# Side-chain changes in a nanobody directed at DinB

The target was the damage-inducible protein DinB from Cafeteria roenbergensis. The site was a largely helical surface, where small and hydrophobic residues lay beside a loop and a short strand.

Target sequence: MRAHLIRMSQYHRWAGLRTFDAVAALPAPEAAAGLPFHSVQGTLFHLVLADALWLGRIAGAGAVPEVVPLSLEEAASLWQAERPEIWTEKAPGLDAMREMHDALCTAWDGLLDASTEDSLAAPFRYRNTRGDALEKVLGPVLAHVFNHGTHHRGQVSAALTAAGLPYPVLDLLYFMDAAA

Starting nanobody sequence: QVQLVESGGGVVQTGDSLMLSCTVSGHTFSILSMGWFRQTPRKQREFVAAINADGSNTIYGNSVKGRFTVSRDNAKNMVYLRMNSLKPEDTAVYFCAVRAIGFTNYASRENYIYWGQGTQVTVSS

Co-folded model of the target and the binder:
């Protein structure tokens, strides 16, 4: 499990950086794009913030990491608003989010380095954005974080195509060949 | 790789205070949970104190509770152990260590995956 999660963390960084680079060509990333988080910019903010919340939960801090300049209450309010436009309205600029993504991926590297097969199989307790107490297994939670990134990068790629722009090649096998 | 270097050990008198430091280098320090252990000859490493990633939760071994304080400075990548009211029984090599993410038992030494080289503390009677 650990070796696979390390590979997926490295892919998560690589794919995210390539996605931010491709989105830089989009003239209005804040424009409504028919996405669940309103726009390309809002979708990328949702990804960065979700990563930050998961990292804080797993590190046992219960707060959003310093790399994202939001309190836990501010972060939770975006989910609780039930209004997709808030993700665009509250989003930082693309360059800032790219830096946040890269910093969060450095933290994922450190987290996985501080893991073992036994710790990844262990119970993990946290509170969601509504304050509910939950328990999961840690390894699958990390798999969810990286899979969540892939899910939303697919939405961003579709939005780039709809805008007449090239989408980035994000195939996992392409990453694995480039890393070999 | 995470690297840990302890400092601040030495020879002190019963009743003195001493502060140990641990410099942590490598990956993002602010997400690491840290512990202090101590070891005397012929004994297993004894749990002293633990601190979570943001410093909001601390736990102490029964023999040091009320006398020792663990703290951290994430901007400087440092963990500290302030030791007050030192006794000859506190004489040991003191180690800082990184706890594996996911384990909840802060006192169990097998849950710690990176260790410093240790620093000697000697308390004269």
């Amino acid at each position: 499990m650990r070796a696979h999660l390390i590979r997926m963390s490295q892919y998560h960084r690589w794919a995210g950086l390539r996605t931010f680079d491709a989105v830089a060509a989009l003239p209005a990333p804040e424009a409504a794009a028919g996405l669940p988080f309103h726009s390309v910019q809002g979708t990328l903010f949702h990804l960065v913030l979700a990563d930050a919340l998961w990292l804080g939960r797993i590190a046992g801090a219960g707060a959003v990491p310093e790399v994202v300049p939001l309190s836990l209450e501010e972060a939770a309010s975006l989910w609780q608003a039930e209004r997709p436009e808030i993700w665009t309205e509250k989003a930082p600029g693309l360059d800032a989010m790219r830096e946040m993504h890269d910093a969060l991926c450095t933290a994922w590297d450190g987290l996985l380095d501080a893991s073992t097969e036994d710790s990844l199989a262990a119970p993990f307790r946290y509170r969601n954005t509504r304050g509910d107490a939950l328990e999961k297994v840690l390894g699958p939670v990390l798999a969810h974080v990286f899979n969540h990134g892939t899910h939303h990068r697919g939405q961003v790629s579709a939005a780039l195509t709809a805008a007449g722009l090239p989408y980035p090649v994000l195939d996992l096998l392409y990453f694995m060949d480039a890393a070999a | 790789q995470v690297q840990l270097v302890e400092s601040g050990g030495g020879v002190v008198q019963t009743g003195d205070s001493l502060m140990l430091s641990c410099t942590v280098s490598g990956h993002t320090f602010s997400i690491l949970s840290m512990g202090w252990f101590r070891q005397t000859p012929r004994k297993q490493r004894e749990f002293v104190a633990a601190i979570n990633a943001d410093g909001s939760n601390t736990i102490y071994g029964n023999s040091v509770k009320g006398r020792f304080t663990v703290s951290r400075d994430n901007a400087k990548n440092m963990v500290y152990l302030r030791m007050n009211s030192l006794k000859p029984e506190d004489t040991a090599v003191y180690f800082c260590a990184v706890r594996a993410i996911g384990f909840t038992n802060y006192a169990s030494r097998e849950n710690y995956i990176y260790w410093g080289q240790g620093t000697q503390v000697t308390v004269s009677s």

Residues are numbered sequentially along each chain, without an antibody numbering scheme. All structures and binding outcomes were computed, and none was measured.

In the starting model, binder H27 and I31 of CDR1 lay against the target helix around G110, while N52 and D54 of CDR2 met target G60 and A61. In CDR3, I101 rested on target L111 and A114, F103 reached target D118, S119 and A122, and I113 and Y114 met target A114 and D113, respectively. Each variant was built on, and compared with, the best design so far, termed the working design.

## F103→Q

The first variant carried F103→Q, which was predicted to help binding. The CDR3 phenylalanine had lain against target D118, S119 and A122, whereas glutamine reached F124 and R125 and hydrogen-bonded to the R125 backbone. Binder I101 also gained contact with target S115 and L138. An amide probably suited this exposed backbone better than a ring unable to form such a bond. The variant became the working design.

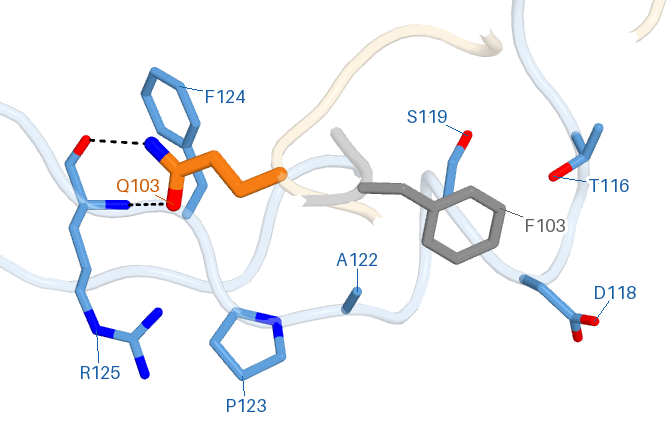
F103→Q near target S119, F124 and R125, with the old side chain in gray, the new one in orange and target residues in blue. These views use one predicted model apiece and draw its polar contacts as dashes; only those that persist from model to model count as bonds in the text.

## S33→G/A53→M

Here S33→G/A53→M was examined, and predicted binding was greatly diminished. Binder S33 in CDR1 and A53 in CDR2 had both only grazed target A59. The variant could not be placed reliably, leaving no new contacts to interpret. Glycine may have loosened CDR1, or methionine may have crowded the surface; neither change was kept.

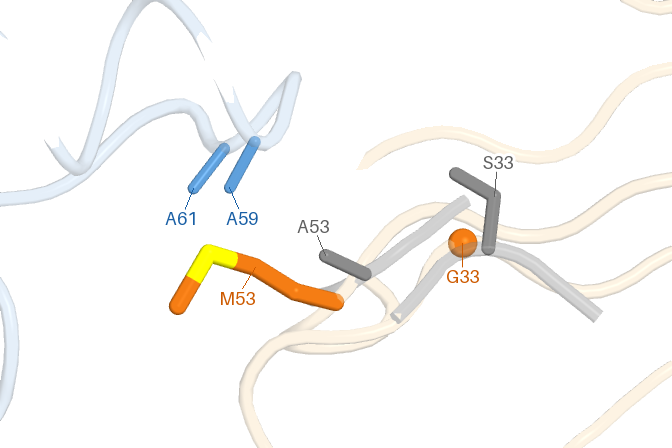
S33→G/A53→M near target A59 and A61.

## A100→Y/Y114→R

The A100→Y/Y114→R change severely hurt predicted binding and was discarded. In CDR3, A100 had lightly brushed target A114, T116 and S119, while Y114 had hydrogen-bonded to target D113. Although arginine can pair with aspartate, no credible arrangement emerged. Too much bulk at position 100 and loss of the ring at 114 were both possible causes.

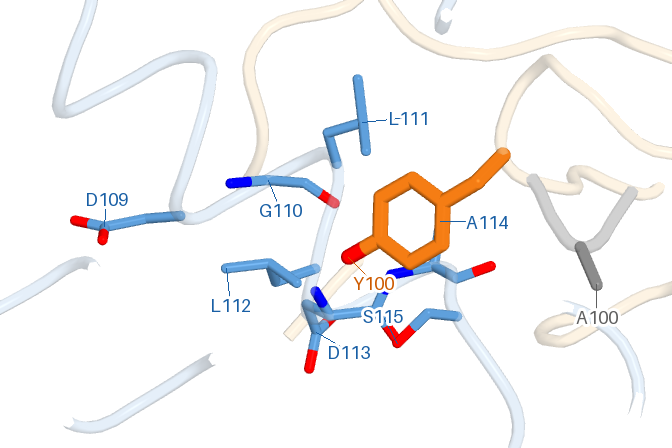
A100→Y near target L111, D113 and A114, with the variant laid onto the earlier design's pose.

## I101→P/I113→G

With I101→P/I113→G, the complex was expected to form far less readily. Binder I101 had nestled among target L111, A114, S115 and L138, with backbone hydrogen bonds to A114 and S119, and binder I113 had also touched A114. Proline lacks a backbone NH and glycine lacks a side chain, so either could have undermined CDR3. The model found no dependable placement, and the pair was dropped.

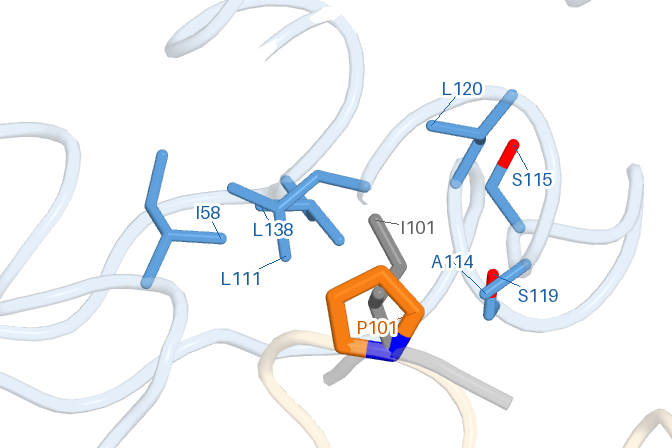
I101→P near target L111, A114, S115 and L138.

## T28→S/I31→V

Attention then turned to T28→S/I31→V, which was predicted to help binding. Both changes shortened CDR1 side chains. Binder T28 had only skimmed target T106 and A107, but serine hydrogen-bonded to the T106 backbone. V31 retained target G110 and L111 while giving up A59, and binder T104 lost target S119. Smaller residues may have seated better against the helix, although their contributions were not separated. Both entered the working design.

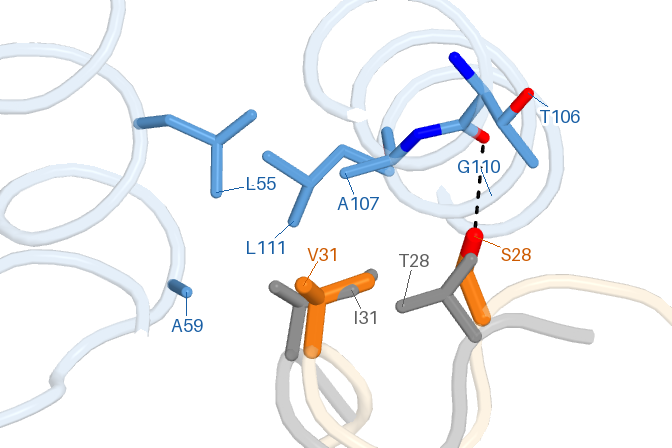
T28→S/I31→V near target T106, A107, G110 and L111.

## S33→R/D54→N

When S33→R/D54→N was examined, predicted binding was sharply diminished, with no trustworthy pose. Binder S33 had been at the fringe of target A59, and D54 had touched A61 and hydrogen-bonded to the G62 backbone. Arginine may have been too long for this spot, but the loss of the aspartate's charge could also have mattered. The pair was set aside.

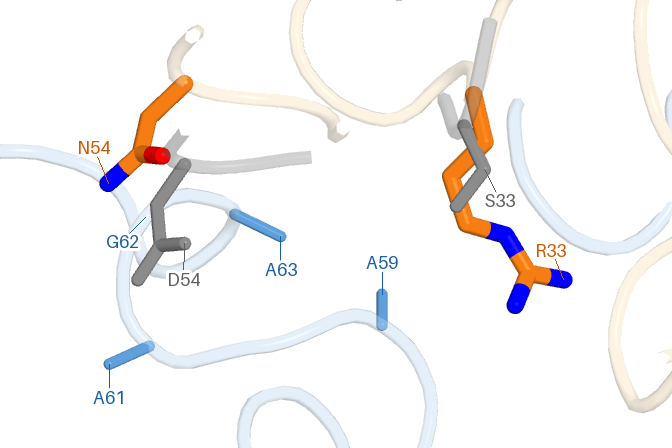
S33→R/D54→N near target A59, A61 and G62.

## R99→L/Q103→R

The R99→L/Q103→R change hurt predicted binding and was not retained. Binder position 99 made only glancing contact with target A114 before and after. Arginine at 103, however, touched target S119 and lost glutamine's contacts with F124 and R125, including the backbone hydrogen bond. A positive charge may have been unwelcome near R125, though an effect of L99 could not be excluded.

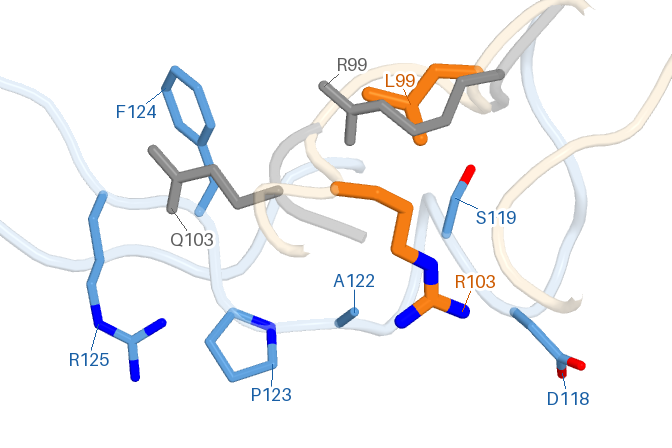
R99→L/Q103→R near target S119, F124 and R125.

## I113→D

After I113→D, the complex was predicted to form about as readily as before. This CDR3 position exchanged target A114 for the more polar T116, and the pose shifted. Binder V2, S28 and V31 gained target A114, G110 and A63, respectively, while CDR2 lost its contacts with target A59 and A61 and the hydrogen bond from N52 to target G60. Gains and losses apparently balanced, and the working design stayed as it was.

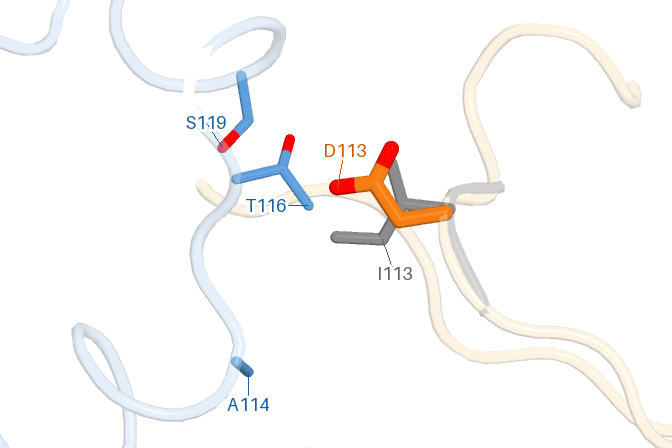
I113→D near target A114 and T116, with the old binder laid onto the new pose.

## G102→N

The next change, G102→N, was predicted to leave binding essentially unaltered. The CDR3 glycine had scarcely reached target I58, F124 and L138. Asparagine lay against F124 and L138 and hydrogen-bonded to the backbone of S119, A122 and P123, while binder H27 gained a hydrogen bond to target D113. These additions did not explain the neutral result, although burying an amide may have carried an offsetting cost. Glycine was retained.

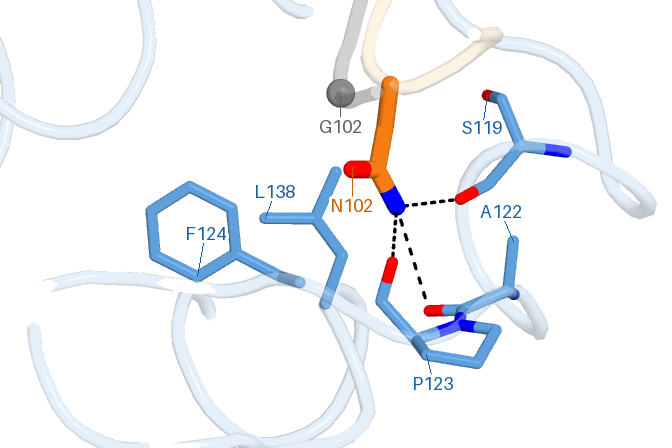
G102→N near target S119, A122, P123, F124 and L138.

## D54→F/Y114→W

Here D54→F/Y114→W was examined, and predicted binding was diminished. Phenylalanine in CDR2 spread across target G56, A59, G60, A63 and P65, but the hydrogen bonds from binder D54 to target G62 and from N52 to target G60 disappeared. Tryptophan touched target D113 and A114 without the tyrosine's bond to the D113 backbone. Broader nonpolar contact seemingly failed to repay these losses, and the pair was dropped.

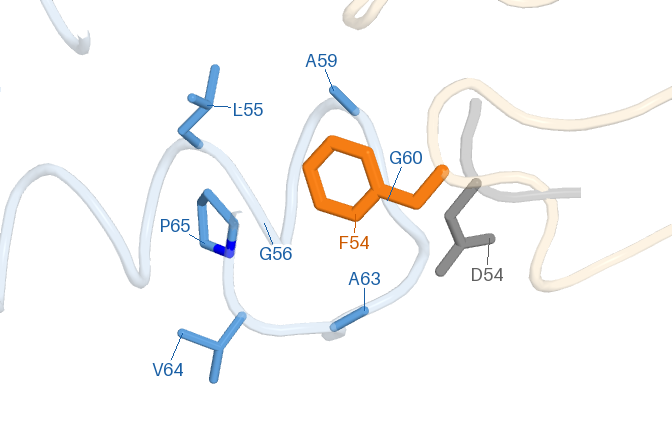
D54→F near target G56, A59, G60, A63 and P65.

## L32→Y/G102→W

The L32→Y/G102→W change greatly hurt predicted binding and was discarded. Binder L32 in CDR1 had only brushed target G110 and A114, much as G102 had brushed I58, F124 and L138. No reliable pose was obtained with the aromatic replacements, suggesting that light contact did not guarantee room for a large ring at one or both positions.

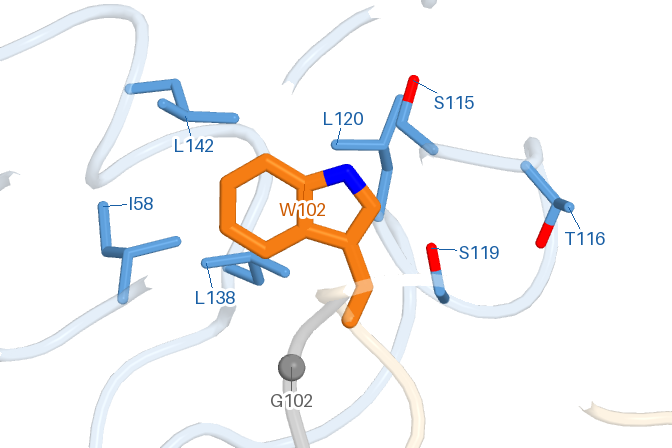
G102→W near target I58, S119, L120 and L138, with the variant laid onto the earlier design's pose.

## V31→F/A53→I

With V31→F/A53→I, the complex was expected to form much less readily. Phenylalanine kept target G110 and L111 and added A107, while isoleucine moved from target A59 to A63. Binder D54 lost both its contact with target A61 and its hydrogen bond to G62. The added bulk may have levered CDR2 away, and neither change was kept.

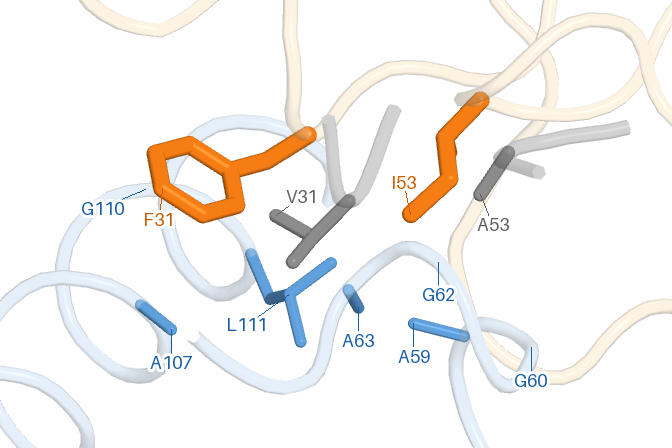
V31→F/A53→I near target A59, A63, A107, G110 and L111.

## A53→M/I101→L

The combination A53→M/I101→L was predicted to hurt binding. Methionine added target A61 to alanine's contact with A59. Leucine preserved the contacts of binder I101 and added target I58 and a backbone hydrogen bond to S119. The contacts therefore did not account for the decline, and the working design was unchanged.

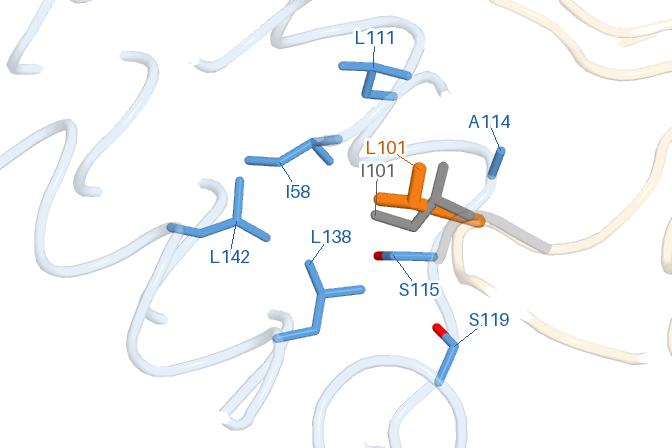
I101→L near target I58, L111, A114 and L138.

## S28→F/A53→L

When S28→F/A53→L was examined, predicted binding was greatly diminished. Phenylalanine lay against target T106 and G110 but could not reproduce serine's backbone hydrogen bond. Leucine reached target A59 and A61, while binder N52 lost its bond to target G60 and D54 lost target A61. Bulk again appeared to displace polar contacts, and the pair was set aside.

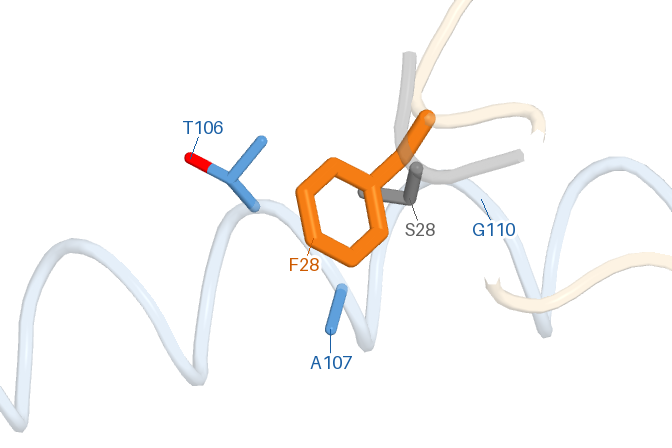
S28→F near target T106, A107 and G110.

## H27→K/I113→D

The H27→K/I113→D change helped predicted binding and gave a new working design. Binder H27 had touched target T106, whereas lysine lay against target D113, plausibly favored by its opposite charge. Binder D113 again met target T116, with the same CDR2 losses as before. Binder Q1 gained a backbone hydrogen bond to target D113, and V2 and V31 reached target A114 and A63. Because I113→D alone had been neutral, lysine probably supplied the advantage, though it may have needed the aspartate.

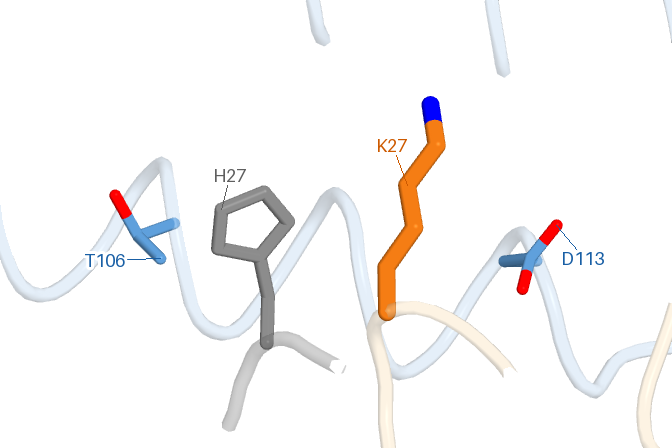
H27→K near target T106 and D113.

## G102→L/Y114→H

After G102→L/Y114→H, the complex was predicted to form far less readily, and its geometry could not be established. In the working design, binder G102 made a backbone hydrogen bond with target I58, while Y114 bonded to the target A114 backbone and touched T116. Leucine may have obstructed that close approach, or histidine may have lacked tyrosine's reach. Neither was adopted.

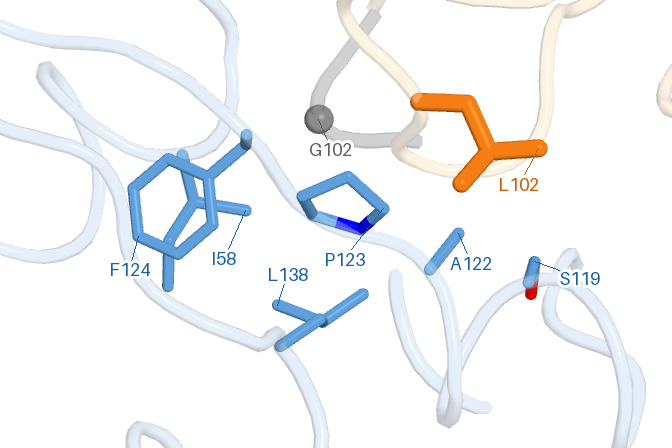
G102→L near target I58, F124 and L138.

## The resulting design

The best design carried H27→K/T28→S/I31→V/F103→Q/I113→D. Its predicted binding was far better than that of the starting nanobody, with moderate confidence in the modelled interface.

Final nanobody sequence: QVQLVESGGGVVQTGDSLMLSCTVSGKSFSVLSMGWFRQTPRKQREFVAAINADGSNTIYGNSVKGRFTVSRDNAKNMVYLRMNSLKPEDTAVYFCAVRAIGQTNYASRENYDYWGQGTQVTVSS

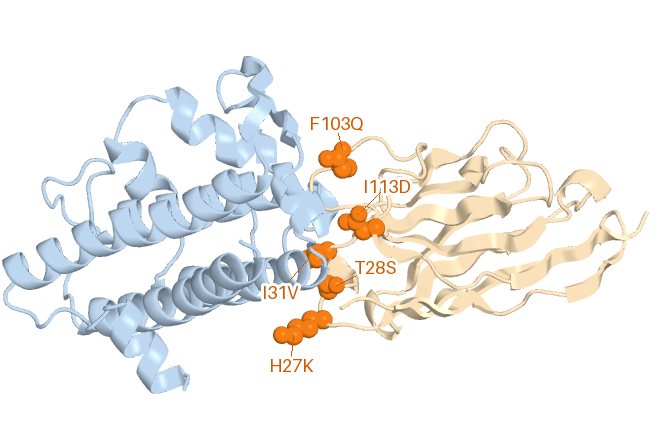
The whole final complex, with the target in pale blue, the binder in pale orange and side chains differing from the start as orange spheres.

## What the target wanted from a binder

The predictions favored compact hydrophobic residues at the center of the interface: binder V31 against target A63, A107, G110 and L111, and binder I101 against target L111, S115 and L138. Beside them, binder G102 allowed a backbone bond to target I58, although asparagine had been tolerated in an earlier pose.

Around this center, the predictions favored side chains capable of polar interactions. Binder Q103 bonded to the target strand backbone, finally at P123, and binder Y114 to the backbone of target A114. Binder K27 faced target D113, with binder D113 beside target T116. Serine was favored at binder position 28 in combination with V31, although its hydrogen bond was absent from the final model.

The predictions argued against large residues at binder positions 28, 31, 32, 33, 53, 100 and 102, proline at 101, arginine at 103, and replacement of D54 or Y114. These cautions came from paired changes, so individual responsibility remained uncertain. Additional contact alone did not reliably improve predicted binding, especially when it came at the expense of hydrogen bonds to the target backbone.